The target is a Toprim domain-containing protein from Candidatus Altarchaeota, and the sequence shown may be one domain of it. Toprim folds are best known from topoisomerases and primases. The binder is a nanobody. Every structure and every binding effect described here comes from computation; none has been measured in the laboratory.

Target sequence: MGAMKDKQDILEEFLESLDCPIIVEGRRDAEALMKLDVDEGDIVVLNKGQSLLETVEALQDCSEVIILTDMDRAGKVLRKKLLKMMGAYGIHEKRRPRELFSQLRLSHVEGL

Starting design: EVQLVESGGGLVQAGGSLRLSCVASGILGSNRMMAWYRQPPGNERDWVATIKNDRTKYADSVKGRFTVSRDNAKNTLYLQMNSLEPEDTATYYCWDLSLNIWGQGTLVTVSS

Residues are numbered sequentially along each chain, not by an antibody scheme. In its modelled pose, the starting nanobody covers a surface that mixes acidic side chains with a greasy centre. In CDR1, binder R32 forms a salt bridge with target E40, while M33 packs against P21, V44 and L59. In CDR2, K52 and K57 pair with the acids D42 and D61, and the T50 side chain hydrogen-bonds to the backbone of A58. In CDR3, L97 packs on V44 and shares a backbone–backbone hydrogen bond with V45. The side chain of S98 hydrogen-bonds to the backbone of E40 and I43, and that of N100 to the backbone of L46. W95 packs on E54 and T55, and the framework residues Y37, R45, W47 and W102 extend the contact around E54 and Q60.

Each candidate below is compared with the template, meaning the best design so far, which at first is the starting design.

### Candidate 1: S98D/N100D

Binding to the target under S98D/N100D is predicted to be severely impaired, so the template stays as it is. In the template, both CDR3 side chains hydrogen-bond to target backbone, S98 at E40 and I43, N100 at L46, and N100 also packs on V45 and N47. The model finds no reliable pose for the double edit. One likely factor is charge, since two new acids arrive close to the acidic E40; the two edits cannot be separated.

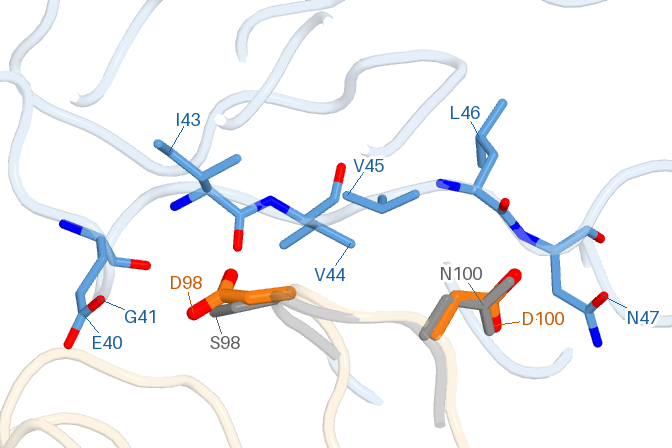
S98D and N100D laid onto the template's pose, with the old side chains in gray, the new ones in orange and target residues E40, I43, V45, L46 and N47 among those in blue. Each close-up shows one of several predicted models, with close polar atoms joined by dashes; the text goes by what most predictions agree on, which may be fewer bonds.

### Candidate 2: R32F/L97F

Following R32F/L97F, the binder–target complex shows severely impaired binding in the prediction, and the template is kept. R32 holds E40 through a salt bridge, and L97 packs on V44. With the edits, the pose becomes too uncertain to read. Phenylalanine has no charge to offer E40, which may contribute, although the larger ring at 97 could matter just as much.

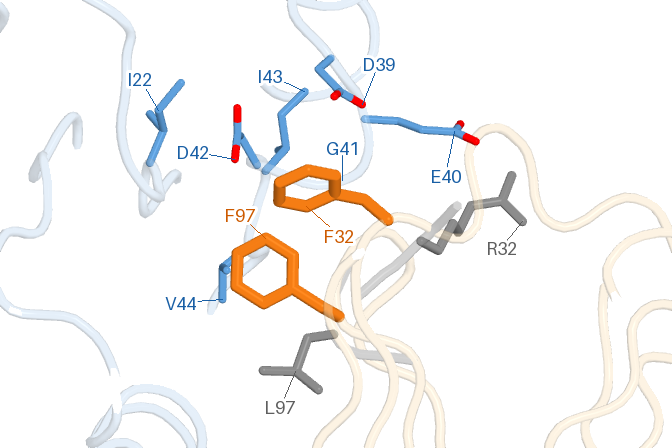
R32F and L97F laid onto the template's pose, near target residues E40, V44 and their neighbours.

### Candidate 3: S98A

The next edit is S98A, and the predicted call is that it greatly reduces binding; the template is unchanged. This edit stands alone, so the effect belongs to position 98. The serine side chain hydrogen-bonds to the backbone of E40 and I43, whereas alanine has no hydroxyl with which to do so. Losing those bonds is a plausible cause, but no trustworthy pose exists to confirm it.

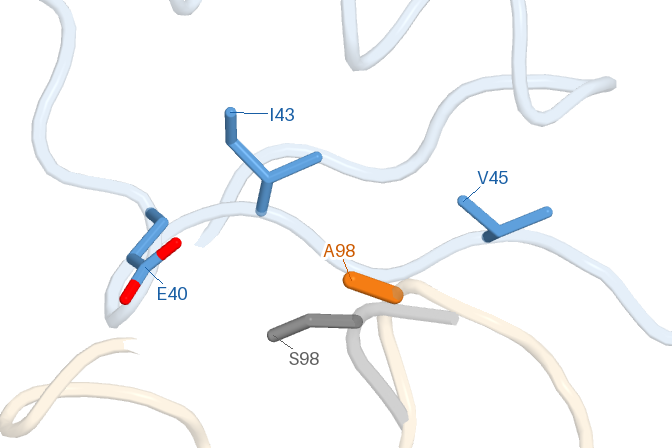
S98A laid onto the template's pose, with target residues E40, I43 and V45.

### Candidate 4: S30N

Binding to the target under S30N is predicted to be severely impaired, and the edit is not carried forward. S30 sits in CDR1 and makes only slight contact with E40. The asparagine variant yields no dependable pose, and so small a starting contact does not explain so large a predicted loss.

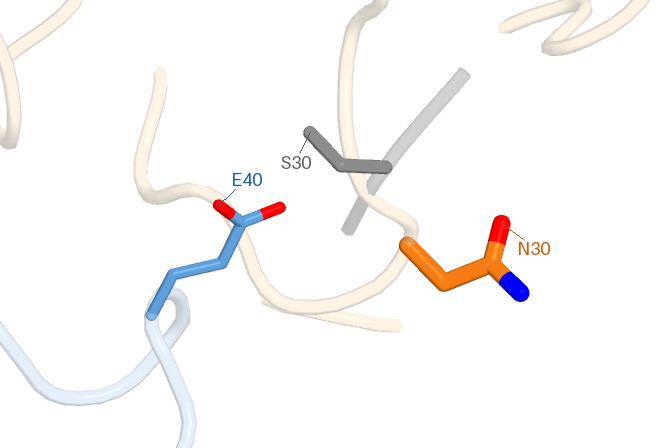
S30N laid onto the template's pose, with target residue E40.

### Candidate 5: N31L/L97N

Following N31L/L97N, the modelled complex shows severely impaired binding, and the template remains. N31 lightly grazes E40 and G41, while L97 packs on V44. The pair exchanges a polar residue for a greasy one in CDR1 and does the reverse in CDR3. No pose can be trusted here, but a polar asparagine probably suits the hydrophobic V44 less well than leucine. The share of each edit is unknown.

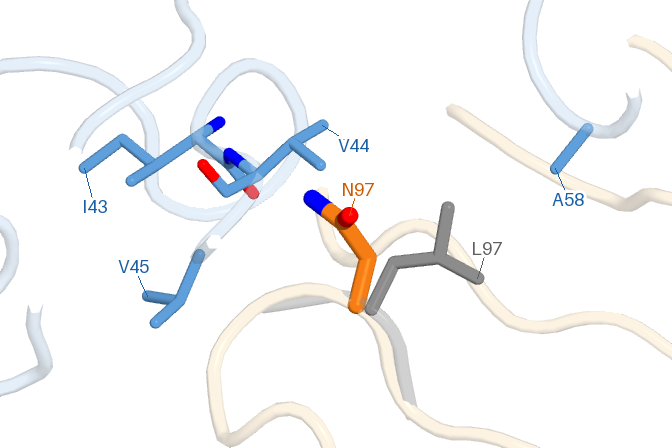
L97N laid onto the template's pose, with target residues I43, V44, V45 and A58.

### Candidate 6: N53R

For N53R, the predicted call is that it does essentially nothing to binding, so the template stays. N53, in CDR2, has no steady contact with the target. The arginine forms salt bridges with D39 and D42, and N100 gains a hydrogen bond to N47. The new charge pairs bring no predicted benefit, perhaps because K52 already serves D42.

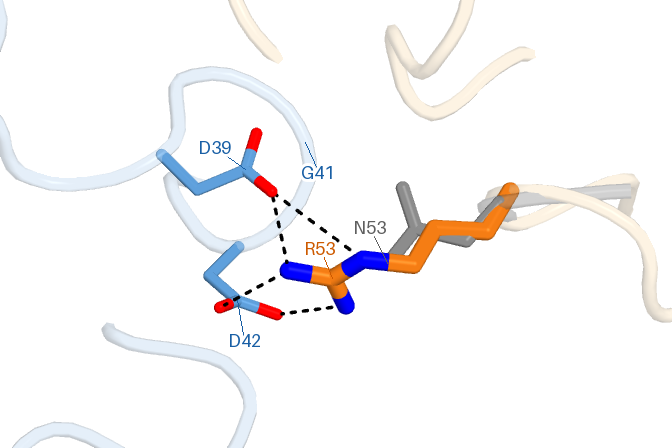
N53R beside target residues D39, G41 and D42.

### Candidate 7: T50A/S98P

Binding to the target under T50A/S98P is predicted to be severely impaired, and neither edit is kept. The T50 side chain hydrogen-bonds to the backbone of A58 and packs on that residue; the S98 side chain bonds to the backbone of E40 and I43. Neither alanine nor proline has a side chain able to hydrogen-bond, which is a reasonable explanation, though the pose is unreliable and the edits are not tested apart.

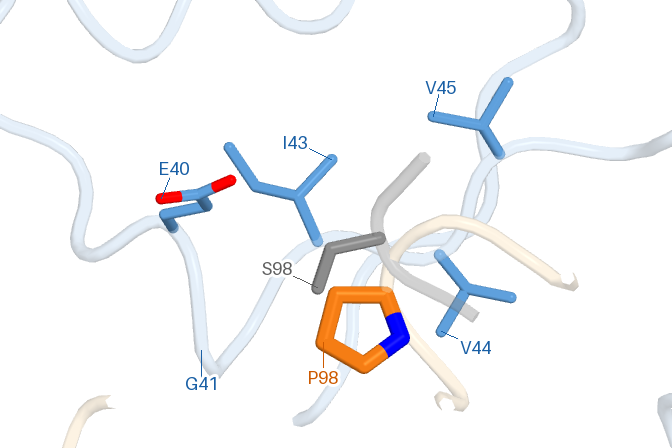
S98P, with target residues E40, G41, I43, V44 and V45.

### Candidate 8: S98A/L99V

Following S98A/L99V, the binder–target complex shows improved binding in the prediction, and both edits enter the template. A98 gives up the serine's hydrogen bonds and only brushes A30, M34, E40, I43 and V45. L99 has no steady contact, whereas V99 forms a backbone hydrogen bond to R27. R32 loses its packing on E40. Because S98A alone fares far worse in the starting design, the gain appears to depend on L99V, perhaps through the new bond to R27.

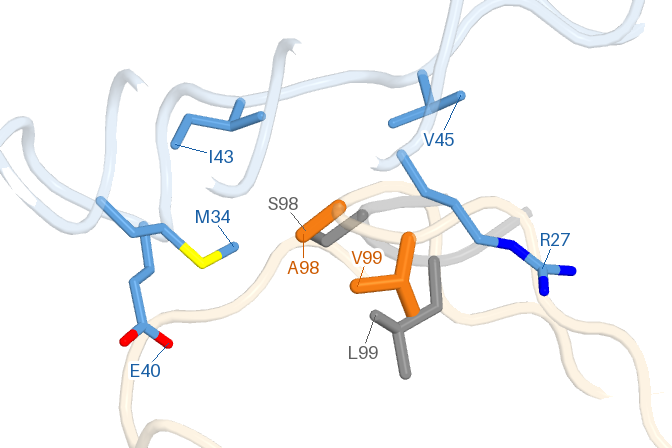
S98A and L99V, with target residues R27, M34, E40, I43 and V45.

### Candidate 9: K52Y

With K52Y, the predicted call is enhanced binding, and the tyrosine joins the template. K52 forms a salt bridge with D42. Y52 replaces it with a hydrogen bond to the same acid and also packs on P21 and C62. Elsewhere, R32 regains its packing on E40 and W102 packs on E54. An aromatic ring that can still hydrogen-bond seems to suit this spot, where an acid lies near nonpolar surface.

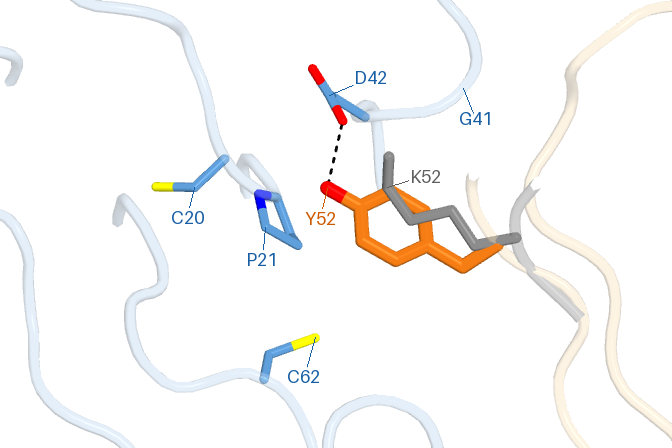
K52Y, with target residues C20, P21, G41, D42 and C62.

### Candidate 10: R32K

Binding to the target under R32K is predicted to be severely impaired, so R32 stays in the template. Lysine preserves the positive charge and, in the model, both the packing on E40 and the salt bridge with it. The one listed loss is the backbone hydrogen bond from N100 to R27. That seems too little to account for the size of the drop, which the contacts leave largely unexplained.

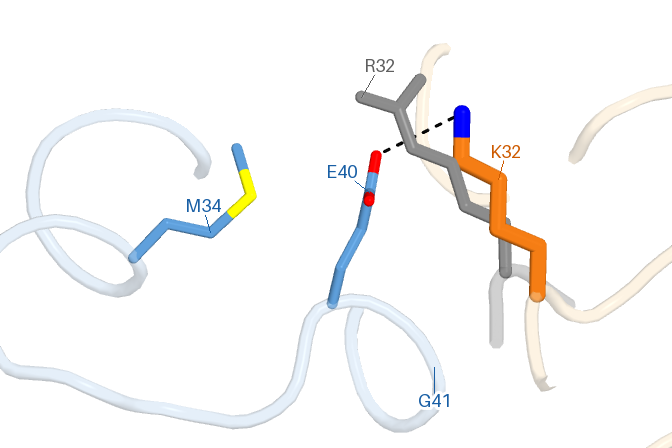
R32K, with target residues M34, E40 and G41.

### Candidate 11: S30G

Following S30G, the modelled complex shows improved binding, and glycine is carried forward. In the template, S30 hydrogen-bonds to E40; G30 has no steady contact at all. The gains lie elsewhere: R45 hydrogen-bonds to Q50, and R55 forms a salt bridge with D61. These new polar contacts may outweigh the lost one, though how an edit at position 30 brings them about is not clear.

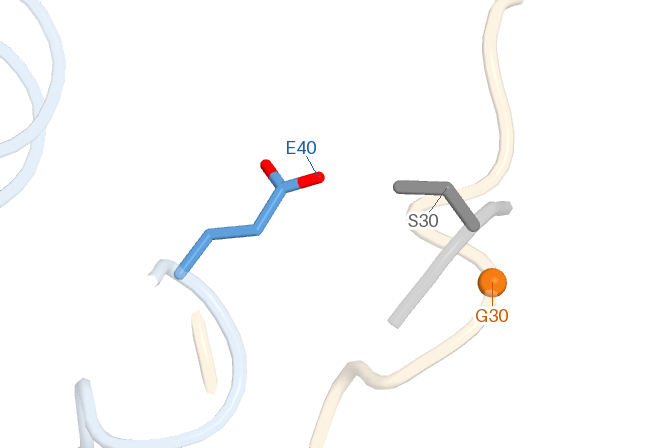
S30G beside target residue E40.

### Candidate 12: A98E

For A98E, the predicted call is a large reduction in binding, and the template keeps A98. The alanine lies lightly against A30, M34, E40, I43 and V45. Glutamate brings both bulk and negative charge to a site beside E40, and repulsion between the two acids is a likely problem. The model offers no pose firm enough to check this.

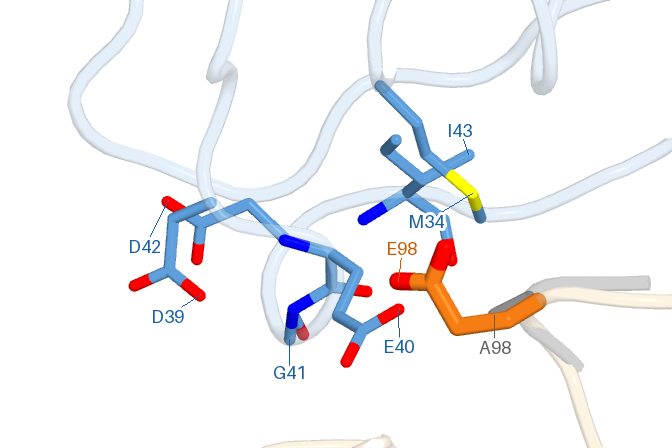
A98E laid onto the template's pose, with target residues M34, D39, E40, G41, D42 and I43.

### Candidate 13: N53R

Binding to the target under N53R, now tried in the updated template, is predicted to be improved, and R53 is carried forward. N53 again has no steady contact, and the arginine forms a salt bridge with D42. The same edit is neutral in the starting design. One difference is that position 52 now holds an uncharged tyrosine, which may leave D42 more in need of a positive partner.

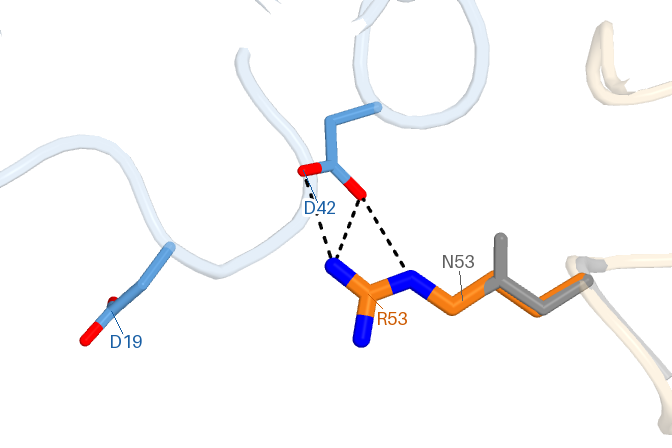
N53R, with target residues D19 and D42.

### Candidate 14: V99I

Following V99I, the binder–target complex shows essentially unchanged binding in the prediction, and the template keeps V99. Both residues make the same backbone hydrogen bond to R27. Valine and isoleucine are similar in shape and greasiness, so the near-equal result fits the unchanged contact.

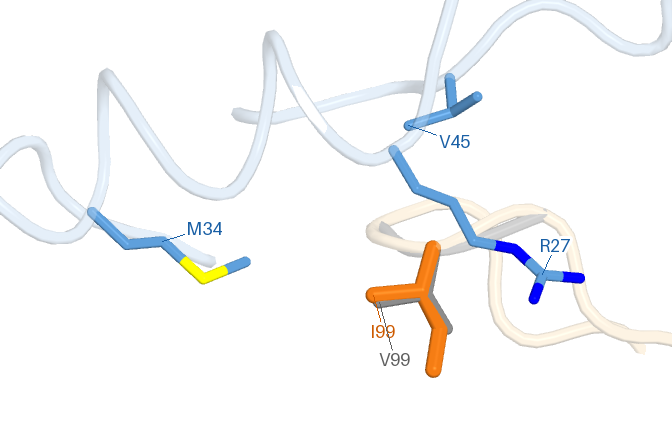
V99I, with target residues R27, M34 and V45.

### Candidate 15: M33L/A98V

With M33L/A98V, the predicted call is greatly reduced binding, and neither edit is adopted. L33 still packs on P21 and L59 but no longer on V44, while V98 packs on I43. Hydrogen bonds disappear from N31 to D39, from R45 to Q50 and from the N100 backbone to R27. The extra bulk at 98 may disturb the fit, but the two edits remain entangled.

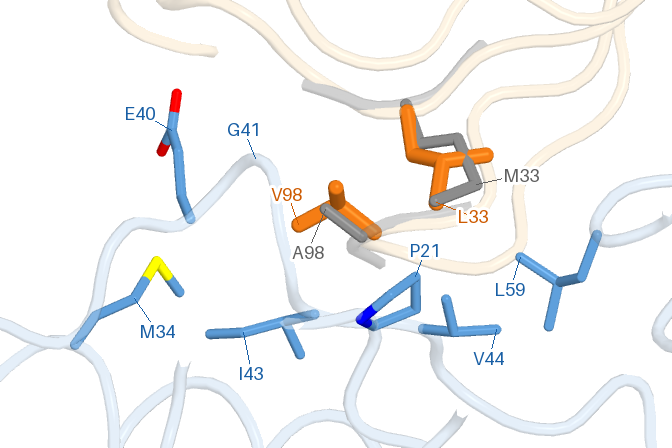
M33L and A98V, with target residues P21, I43, V44 and L59 among those drawn.

### Candidate 16: M33N

Binding to the target under M33N is predicted to be severely impaired, so the methionine remains. M33 packs on P21, V44 and L59; N33 only skims G41, V44, A58 and L59. K57 gains packing on Q60, and W95 and L97 on A58, but the backbone hydrogen bonds of V99 and N100 to R27 are lost, as is the packing of I101 there. A polar side chain is probably a poor match for this hydrophobic pocket.

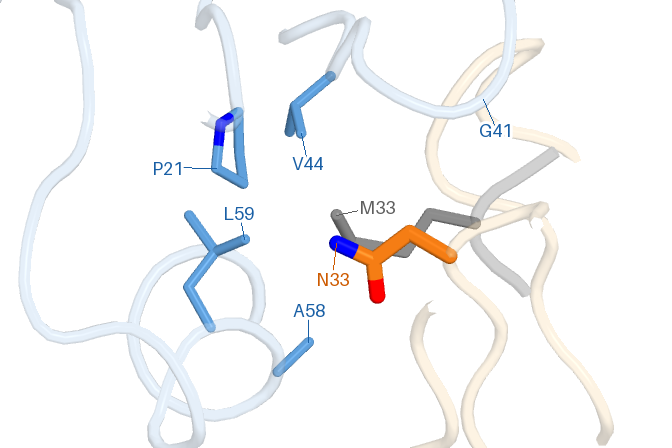
M33N, with target residues P21, G41, V44, A58 and L59.

### Candidate 17: R53P

Following R53P, the modelled complex shows impaired binding, and R53 is retained. The arginine's salt bridge with D42 gives way to proline packing on G41. Y52 shifts too: it loses its packing on P21 and its bond to D42, and its side chain hydrogen-bonds instead to the backbone of A58 and D61. M33 gains packing on D42. The loss of positive charge beside D42 is the simplest explanation.

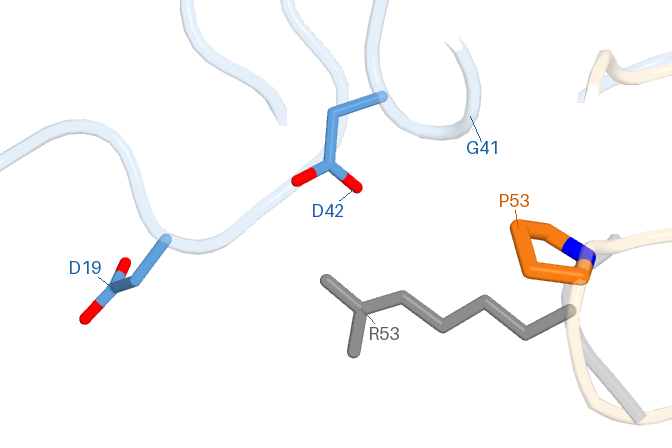
R53P, with target residues D19, G41 and D42.

### Candidate 18: R32D/M33F

For R32D/M33F, the predicted call is severely reduced binding, and the template stands. R32 packs on E40 and forms a salt bridge with it, and M33 fills the space by P21, V44 and L59. No credible pose emerges for the pair. An aspartate facing E40 would swap attraction for repulsion, a likely contributor, though M33F is not tested separately.

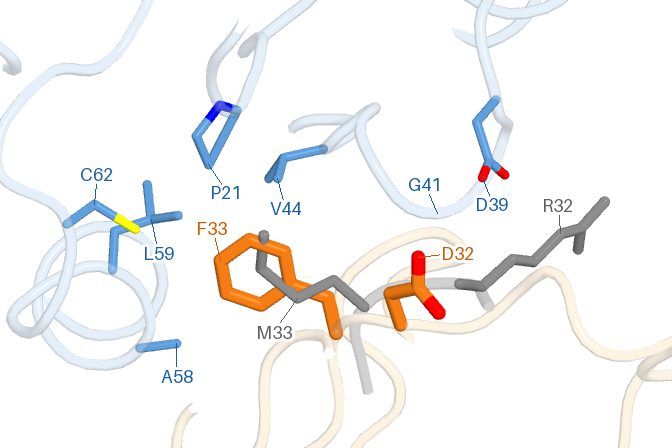
R32D and M33F, with target residues P21, E54-side neighbour A58, D39, V44 and L59 among those drawn.

### Candidate 19: W95K

Binding to the target under W95K is predicted to be impaired, and W95 is kept. The tryptophan packs on N47, E54 and T55, whereas K95 merely skims N47 and T55. W47 gains packing on A58. Lysine lacks the broad aromatic surface of tryptophan, and its charge finds no recorded partner in E54.

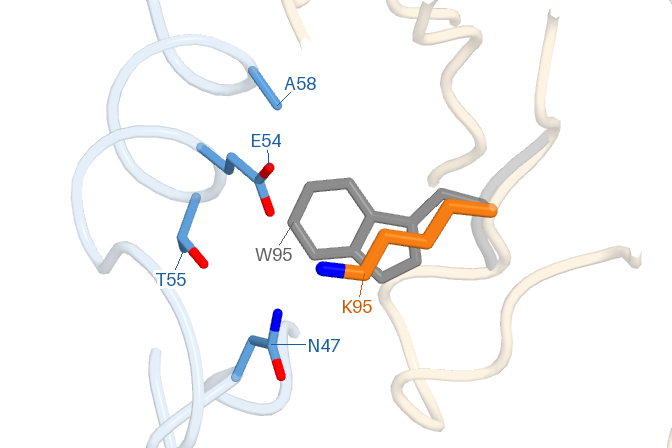
W95K, with target residues N47, E54, T55 and A58.

### The resulting design

The best design carries S30G, K52Y, N53R, S98A and L99V, and its predicted binding is far better than that of the starting design.

Final design: EVQLVESGGGLVQAGGSLRLSCVASGILGGNRMMAWYRQPPGNERDWVATIYRDRTKYADSVKGRFTVSRDNAKNTLYLQMNSLEPEDTATYYCWDLAVNIWGQGTLVTVSS

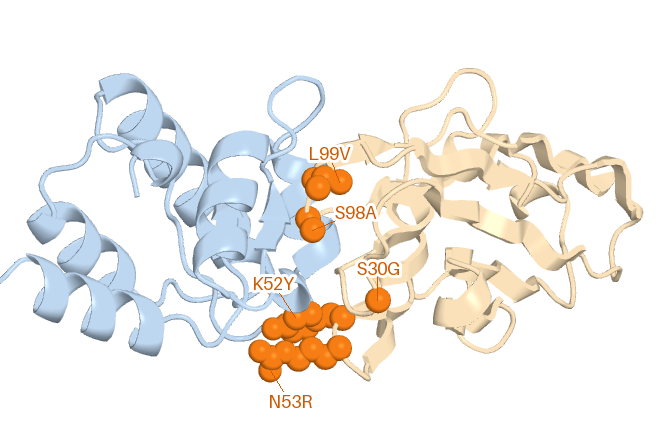
The whole modelled complex, with the target in pale blue, the binder in pale orange and the side chains that differ from the start as orange spheres.

### What this target wants from a binder

The predictions favor a binder that answers the target's acids with well-placed positive or hydrogen-bonding groups and keeps its greasy residues for the centre. At position 32, facing E40, arginine is strongly preferred, and even lysine falls far short. At 33, methionine suits P21, V44 and L59; asparagine fails there, while leucine and phenylalanine fail only in company with other edits. Position 52 favors tyrosine over lysine, and 53 favors arginine over proline, though arginine's advantage over asparagine depends on the rest of the design.

In CDR3, W95 supplies aromatic packing near E54 and T55. L97 looks well suited to V44, but its replacements are tested only in pairs. Position 98 wants something small: alanine works alongside V99 but not alone in the starting design, and glutamate is predicted to be very harmful. Position 99 accepts valine or isoleucine, both with a backbone bond to R27. At position 30, glycine is favored over serine, and asparagine fares badly in the starting design, for reasons the contacts do not show.

The clearest thing to avoid is new negative charge near E40, with A98E the cleanest case and the paired edits S98D and R32D consistent with it. Polar replacements in the greasy centre are the next concern. Finally, an edit's value can change with its surroundings, as N53R and S98A both show, so a neutral or poor prediction in one template may merit another look in a later one.